# Antibody Fv variants against a protein-tyrosine-phosphatase-like N-terminal domain

An aspartate on one of the target's helices stood out at this binding site, because its charged side chain met the antibody's backbone right beside a hydrophobic patch. The target was a protein-tyrosine-phosphatase-like N-terminal domain-containing protein from the Terrabacteria group, possibly a single domain of it. All structures and binding effects here were model predictions, and experiments might show otherwise.

Target sequence: MKVGFDATVLKQIQSEVRTIKAEYHGVVPEESIDRVADESIQRLADSRVPQFVPLFVGRFTRERLRELVKSGGESEN

Starting Fv: VH: QVQLVQSGAEVKKPGASVKVSCKAFGYTFTKYYIHWVRQAPGQGLEWVGWINPKSGNTNYAQKFQGRVTMTRDTSISTAYMELSRLRSDDTAVYYCARAVLFYKAFDIWGQGTMVTVSS VL: DIQMTQSPSSVSASVGDRVTIACRASESIDDFLNWYQQRPGKAPQLLIYAADRLKSGVPSRFSGSGSGTDFTLTINSLQPEDFATYYCQQGLVLPLTFGGGTKLEIK

Backbone model:
Amino acid sequence: MKVGFDATVLKQIQSEVRTIKAEYHGVVPEESIDRVADESIQRLADSRVPQFVPLFVGRFTRERLRELVKSGGESEN
Amino acid sequence: QVQLVQSGAEVKKPGASVKVSCKAFGYTFTKYYIHWVRQAPGQGLEWVGWINPKSGNTNYAQKFQGRVTMTRDTSISTAYMELSRLRSDDTAVYYCARAVLFYKAFDIWGQGTMVTVSS
Amino acid sequence: DIQMTQSPSSVSASVGDRVTIACRASESIDDFLNWYQQRPGKAPQLLIYAADRLKSGVPSRFSGSGSGTDFTLTINSLQPEDFATYYCQQGLVLPLTFGGGTKLEIK
Repeated sequence: MKVGFDATVLKQIQSEVRTIKAEYHGVVPEESIDRVADESIQRLADSRVPQFVPLFVGRFTRERLRELVKSGGESEN
Repeated sequence: QVQLVQSGAEVKKPGASVKVSCKAFGYTFTKYYIHWVRQAPGQGLEWVGWINPKSGNTNYAQKFQGRVTMTRDTSISTAYMELSRLRSDDTAVYYCARAVLFYKAFDIWGQGTMVTVSS
Repeated sequence: DIQMTQSPSSVSASVGDRVTIACRASESIDDFLNWYQQRPGKAPQLLIYAADRLKSGVPSRFSGSGSGTDFTLTINSLQPEDFATYYCQQGLVLPLTFGGGTKLEIK
């Protein structure tokens, strides 16, 4: 039914996160980016189409980081 | 304070079952996987499996498949591991640990539950 | 399954020494490598994740390096509280696997 991520999907997610870290270098600490990325990954953990998960992780992570930068880092539940 | 608190030590006979609980405090229980790791006396660490508390989905190491069941109750932020058909080489401290999904790093550990299986 | 081999299995050292502990994976795990410290009678505690990132609150005398199959944990200027057992763990492929541990003893 639900799938966990295999190594190929994880490496693709890693590539997306590395790109995001380069984009936000000096703006958001890497630990915060890792946390936001992991929250995005958890939202998609039960995806029926895991091959698209890296793309959506990238999109959700960037969206969340843009919100954090605009709000001065205020957390949203 | 973020923590995982486990149920107390158990003494069991071979062939019995044990169910260990792991209650989460100080964070949103469904945002992190719970893993179970055991350590026989004087030995290293051995992964038993994980549960996604949000969905209830599980993955077990092959050597435990058919003998272990991991469940959770999200209303009380508690995970459970049940191990059946116990034998003496199941004697170990059983830990629950919180892990992030990506790196699967165990950033918060329970205090451990000693399970002793003896005749 | 990915085998994780630690060396040495034990090491004796003095306060103030530098110690390096090695961990080798049987196949590439990129940077999906985590390090733990376990003091006697206690649960393990995360020191380093993603090969080289210190968990918040871990002293800077701890460092990690490596990628692929070969990884090291280095402790600069050992302190009395550092005498413990250290484990590496790969997080890429299920089942998750740990190294056999390295016991760091006071000389």

Binder residues are marked HC (heavy chain) or LC (light chain), and numbering is sequential along each chain.

## 1. HC Y32S

HC Y32, in CDR-H1, only grazed target Q42. Changing it to serine was expected to leave the complex about as stable as before. The serine grazed the same residue, which suggested that the ring contributed little. The starting design remained the running best.

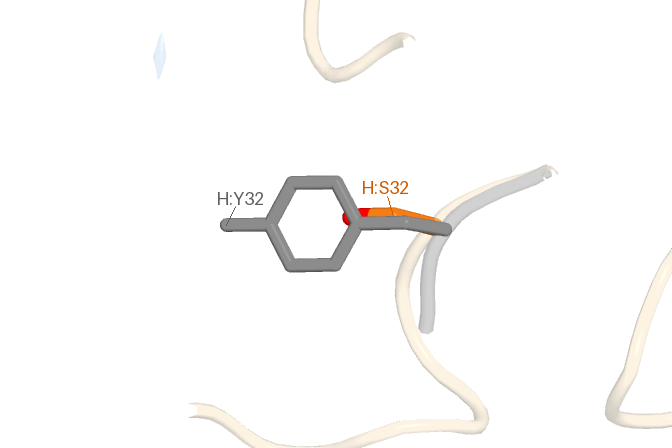
HC Y32S, with the old side chain gray and the new one orange; target residues, blue in close-ups, are too distant to appear here. In every panel, a dashed line is a polar contact in that particular model; the text goes by what most predictions agree on, which may be fewer bonds.

## 2. HC V100N

HC V100, in CDR-H3, lay against target D38, the helical aspartate. Predicted affinity following the change to asparagine turned out higher, and this mutant became the running best.

The asparagine kept the packing and added a hydrogen bond to target D38, although the backbones of HC L101 and F102 lost theirs. An amide plausibly suited the carboxylate better than a branched, nonpolar valine did.

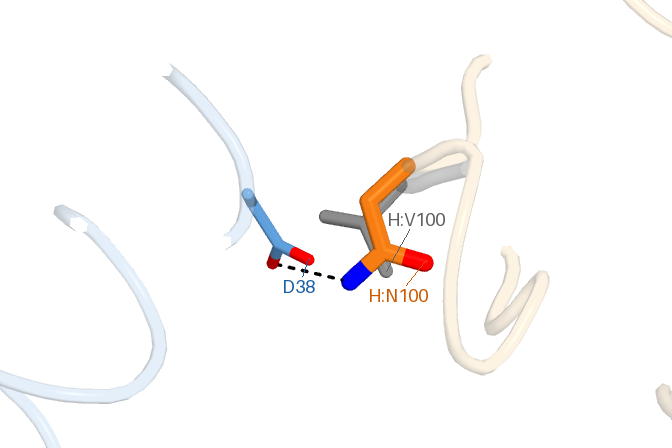
HC V100N beside target D38.

## 3. HC N100L with LC R53K

HC N100 was hydrogen-bonded to target D38, while LC R53, in CDR-L2, sat near the like charge of target K21. With leucine and lysine in their respective places, the modelled complex seemed about as tightly bound, and neither change was kept.

The pose shifted. The leucine hardly reached target D38, but the neighbouring backbone bonds to it returned. The lysine, still near target K21, formed a salt bridge with target E30. Gains and losses may have cancelled.

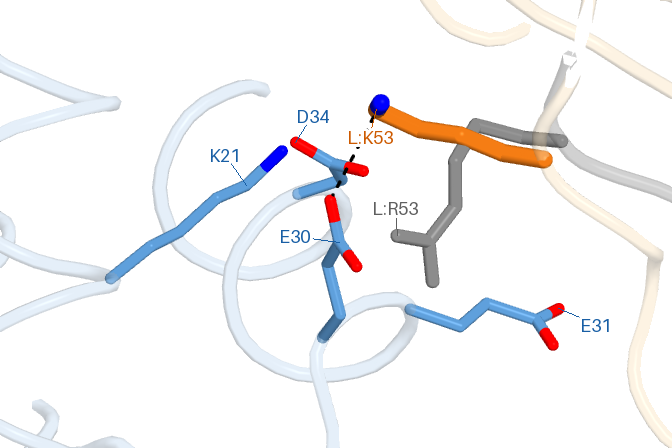
LC R53K with target K21, E30, E31 and D34.

## 4. HC L101G

HC L101, in CDR-H3, rested on target F5, I41 and A45. The prediction was that glycine here would severely compromise binding, so the change was dropped. The mutant could not be placed reliably on the target. Removing the side chain probably both emptied a hydrophobic contact and loosened the loop.

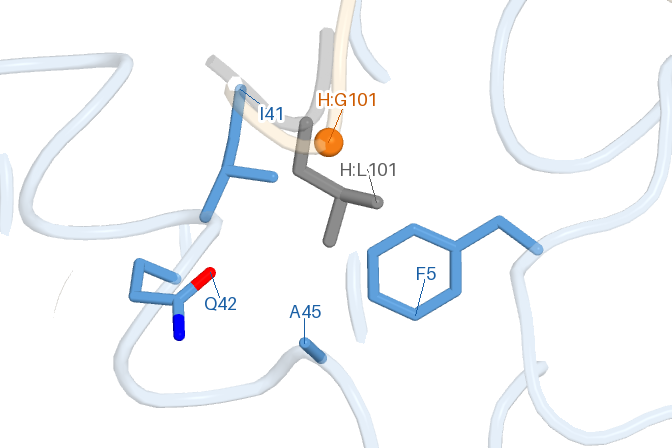
HC L101G with target F5, I41, Q42 and A45.

## 5. HC L101H with LC D30S

This mutant replaced HC L101, on target F5, I41 and A45, with histidine, and LC D30, which lay against target K11 from CDR-L1, with serine. It was a stronger predicted binder than the running best, and both changes were carried forward.

The histidine packed against target D38, I41 and Q42, and the serine hydrogen-bonded to target Q14. The backbones of HC H101 and F102 bonded to target D38, while HC N100 lost its bond and HC Y33 left target Q42. A polar ring may have suited this partly polar surface, but neither change was tested alone.

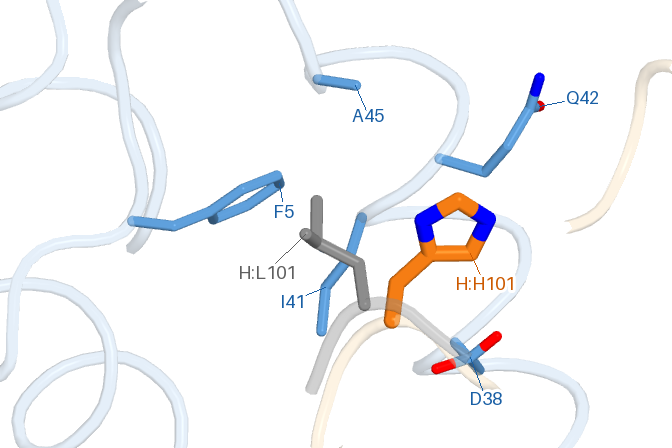
HC L101H with target F5, D38, I41, Q42 and A45.

## 6. HC K104R

HC K104, in CDR-H3, made only marginal contact with target L10. With arginine there, recognition of the target was predicted to improve, and the mutant became the running best.

The arginine hydrogen-bonded to the backbone of target F5, and LC L92 gained contact with target K11. The longer reach and multiple donors of arginine probably let it engage a loop backbone that lysine had missed.

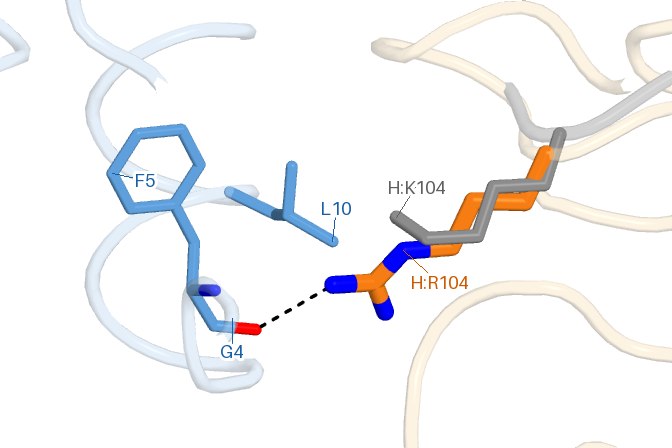
HC K104R with target G4, F5 and L10.

## 7. HC W50E with LC L92M

HC W50, in CDR-H2, covered target G4, and LC L92, in CDR-L3, lay across target A7, L10 and K11. Changing them to glutamate and methionine, respectively, was expected to weaken the complex greatly. The running best was retained.

The glutamate found no lasting partner, the methionine missed target L10, and HC H101 no longer packed against target D38. Poorer hydrophobic fit or an unpaired charge could have been responsible, and the paired changes did not separate the two.

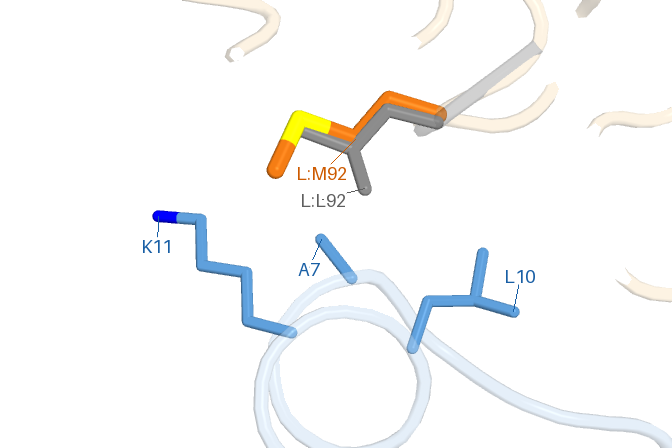
LC L92M with target A7, L10 and K11.

## 8. HC S55L with HC Y103S

HC S55, in CDR-H2, hydrogen-bonded to target D46, whereas HC Y103, in CDR-H3, just brushed target Q14. Computed affinity following the changes to leucine and serine turned out far lower, and both were discarded.

The leucine touched target D46 but could not hydrogen-bond to it, and HC S103 made no consistent target contact. HC N52 also lost its bond to target D46 and HC Y33 left target A45, although HC N57 gained a bond to the backbone of target K2. Disrupted bonding around the aspartate was a likely cost, and losing the tyrosine ring may have added another.

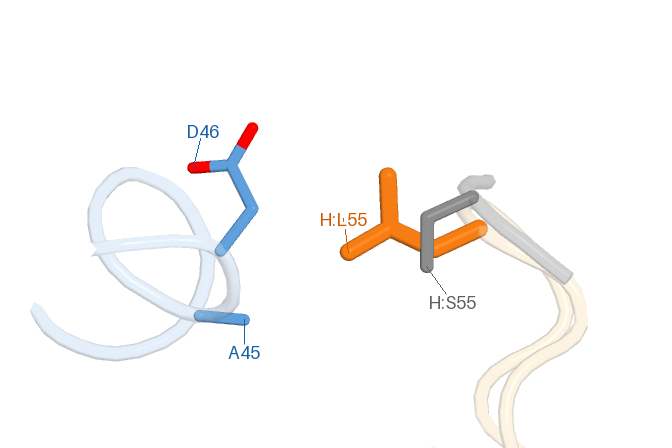
HC S55L with target A45 and D46.

## 9. LC G91E

LC G91, in CDR-L3, was in faint contact with target L10. With glutamate there, the modelled complex seemed much more loosely bound, so glycine stayed. No dependable pose emerged, leaving no contacts to explain the result. There may have been no room for a charged side chain so near the hydrophobic patch.

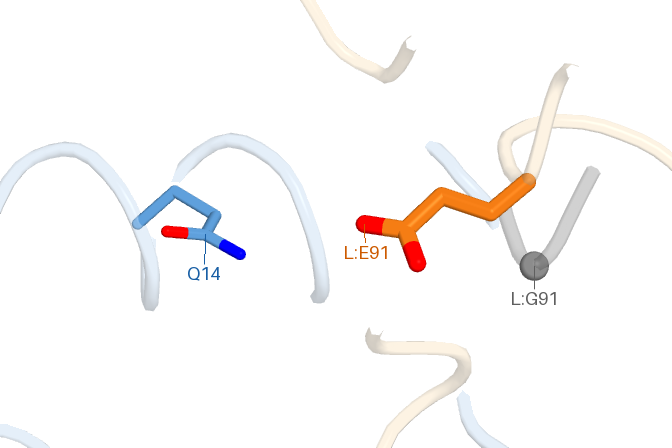
LC G91E with target Q14.

## 10. HC T58I

HC T58, in CDR-H2, scarcely reached target V3. The prediction was that isoleucine would leave binding essentially untouched, and the change was not adopted. The new side chain was just as peripheral, and an added contact between HC N59 and target K2 brought no evident benefit.

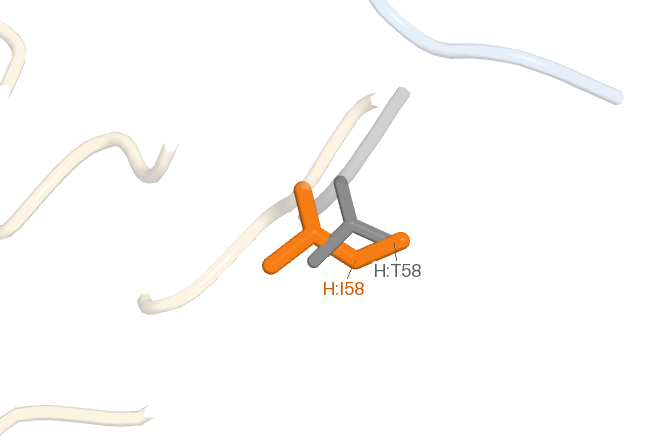
HC T58I, with no target residue near enough to be drawn.

## 11. HC R104F with LC L92F

HC R104 bonded to the backbone of target F5, and LC L92 contacted target A7, L10 and K11. The mutant with phenylalanine at both positions was a far weaker predicted binder than the running best and was set aside.

Its placement on the target was uncertain. Phenylalanine could not supply the arginine's hydrogen bond, and a rigid ring may have crowded the leucine's site, but the share of each change was unknown.

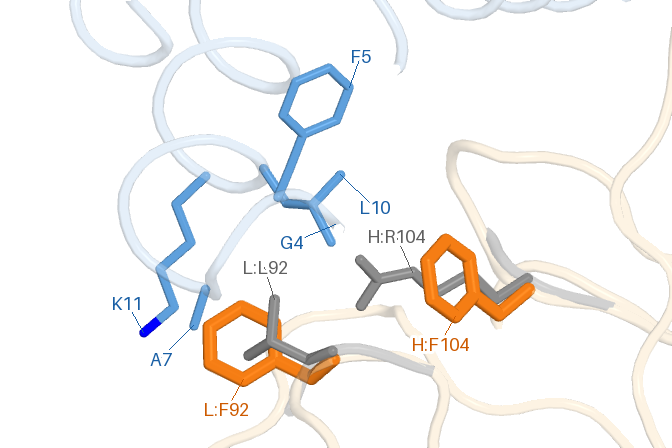
LC L92F and HC R104F, laid onto the earlier design's pose, with target G4, F5, A7, L10 and K11.

## 12. HC Y103F

HC Y103 lay at the edge of contact with target Q14. With phenylalanine there, recognition was expected to continue largely unaltered, and tyrosine was kept. The new ring skimmed target D34, and HC W50 gained contact with target V3. The hydroxyl therefore appeared dispensable.

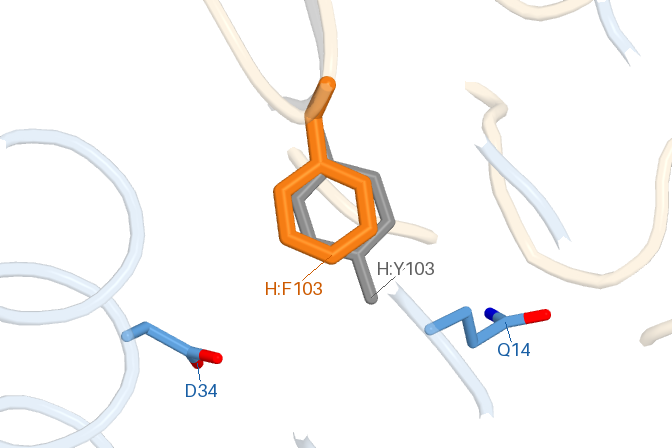
HC Y103F with target Q14 and D34.

## 13. LC F32H

LC F32, in CDR-L1, pressed against target L10 and Q14. Changing it to histidine was expected to weaken the complex sharply, and the running best stood.

The histidine still touched target L10 and now hydrogen-bonded to target Q14, while HC H101 gained a bond to target Q42. These contacts did not explain the loss. Possibly the smaller, more polar ring covered the hydrophobic surface less well and was costlier to remove from water.

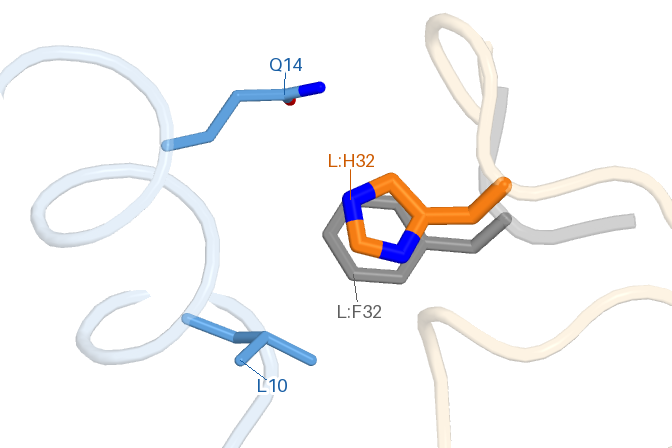
LC F32H with target L10 and Q14.

## 14. HC W50Y

HC W50 rested on target G4. Predicted affinity following the change to tyrosine turned out about the same, and tryptophan was retained.

The tyrosine had no persistent target contact, so touching target G4 appeared unnecessary. The loss in mutant 7 thus more likely arose from glutamate replacing an aromatic ring, from LC L92M, or from both.

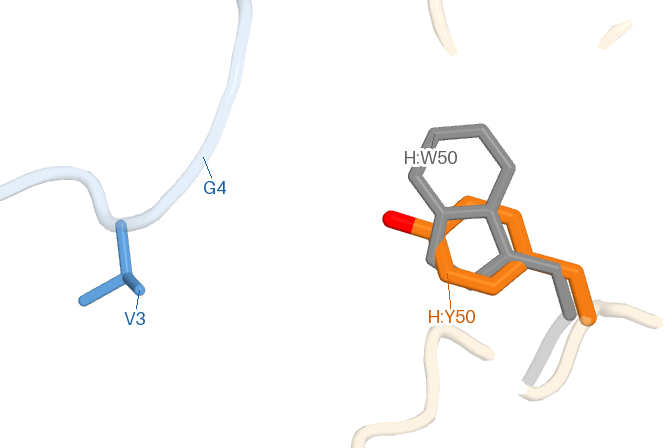
HC W50Y with target V3 and G4.

## 15. HC K31H with HC Y103N

HC K31, in CDR-H1, lightly touched target Q42, as HC Y103 did target Q14. With histidine and asparagine in their respective places, the modelled complex seemed more loosely bound, and neither change was kept.

The histidine stayed marginal, the asparagine had no regular target partner, and HC H101 gained a bond to target Q42. Together with mutants 8 and 12, this suggested that a ring at HC position 103 helped support CDR-H3, although the ring was never removed without a second change.

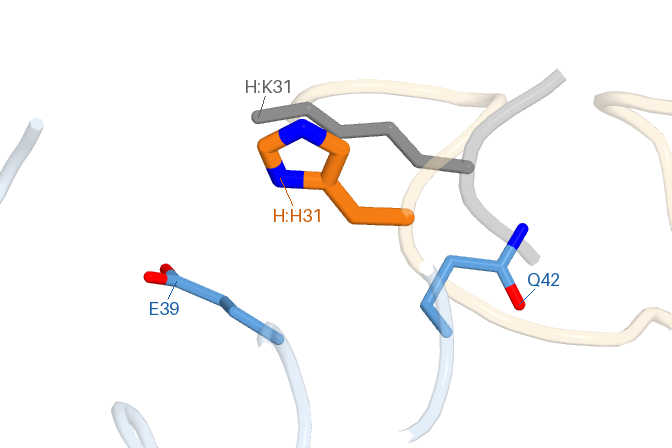
HC K31H with target E39 and Q42.

## The final design and what the target favored

Mutant 6 was the best design overall. It carried HC V100N, L101H and K104R with LC D30S, and was predicted to bind far better than the starting Fv, through a confidently modelled interface.

Final Fv: VH: QVQLVQSGAEVKKPGASVKVSCKAFGYTFTKYYIHWVRQAPGQGLEWVGWINPKSGNTNYAQKFQGRVTMTRDTSISTAYMELSRLRSDDTAVYYCARANHFYRAFDIWGQGTMVTVSS VL: DIQMTQSPSSVSASVGDRVTIACRASESISDFLNWYQQRPGKAPQLLIYAADRLKSGVPSRFSGSGSGTDFTLTINSLQPEDFATYYCQQGLVLPLTFGGGTKLEIK

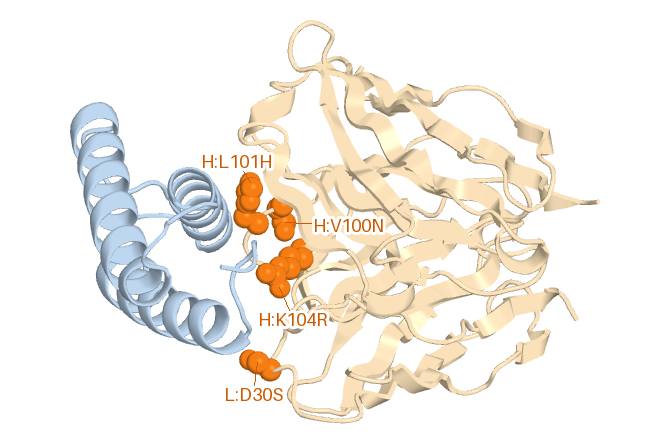
The whole final complex, with the target pale blue, the binder pale orange and the side chains that differ from the start as orange spheres.

The predictions favored a binder that covered the target's helices with rings and hydrophobic side chains. HC F102, which was never varied, lay on target I13, Q14, V17 and I41, while LC F32 and L92 shared target L10. HC position 101 needed a substantial side chain against target I41, with histidine in the best design.

Around this core, the predictions favored hydrogen-bonding groups. The CDR-H3 backbone met target D38, with asparagine preferred to valine at nearby HC position 100. HC N52, S55 and N57 surrounded target D46, LC S30 and D31 engaged target Q14, and HC R104 reached the backbone of target F5. HC positions 32 and 58 tolerated the changes tried, and HC positions 50 and 103 each accepted another aromatic residue.

The single changes predicted to be worth avoiding were HC L101G, LC G91E and LC F32H. Less certainly, since the evidence came from paired changes, the predictions also disfavored an acid at HC position 50, leucine at HC position 55, loss of the ring at HC position 103, phenylalanine in place of HC R104, and methionine or phenylalanine in place of LC L92.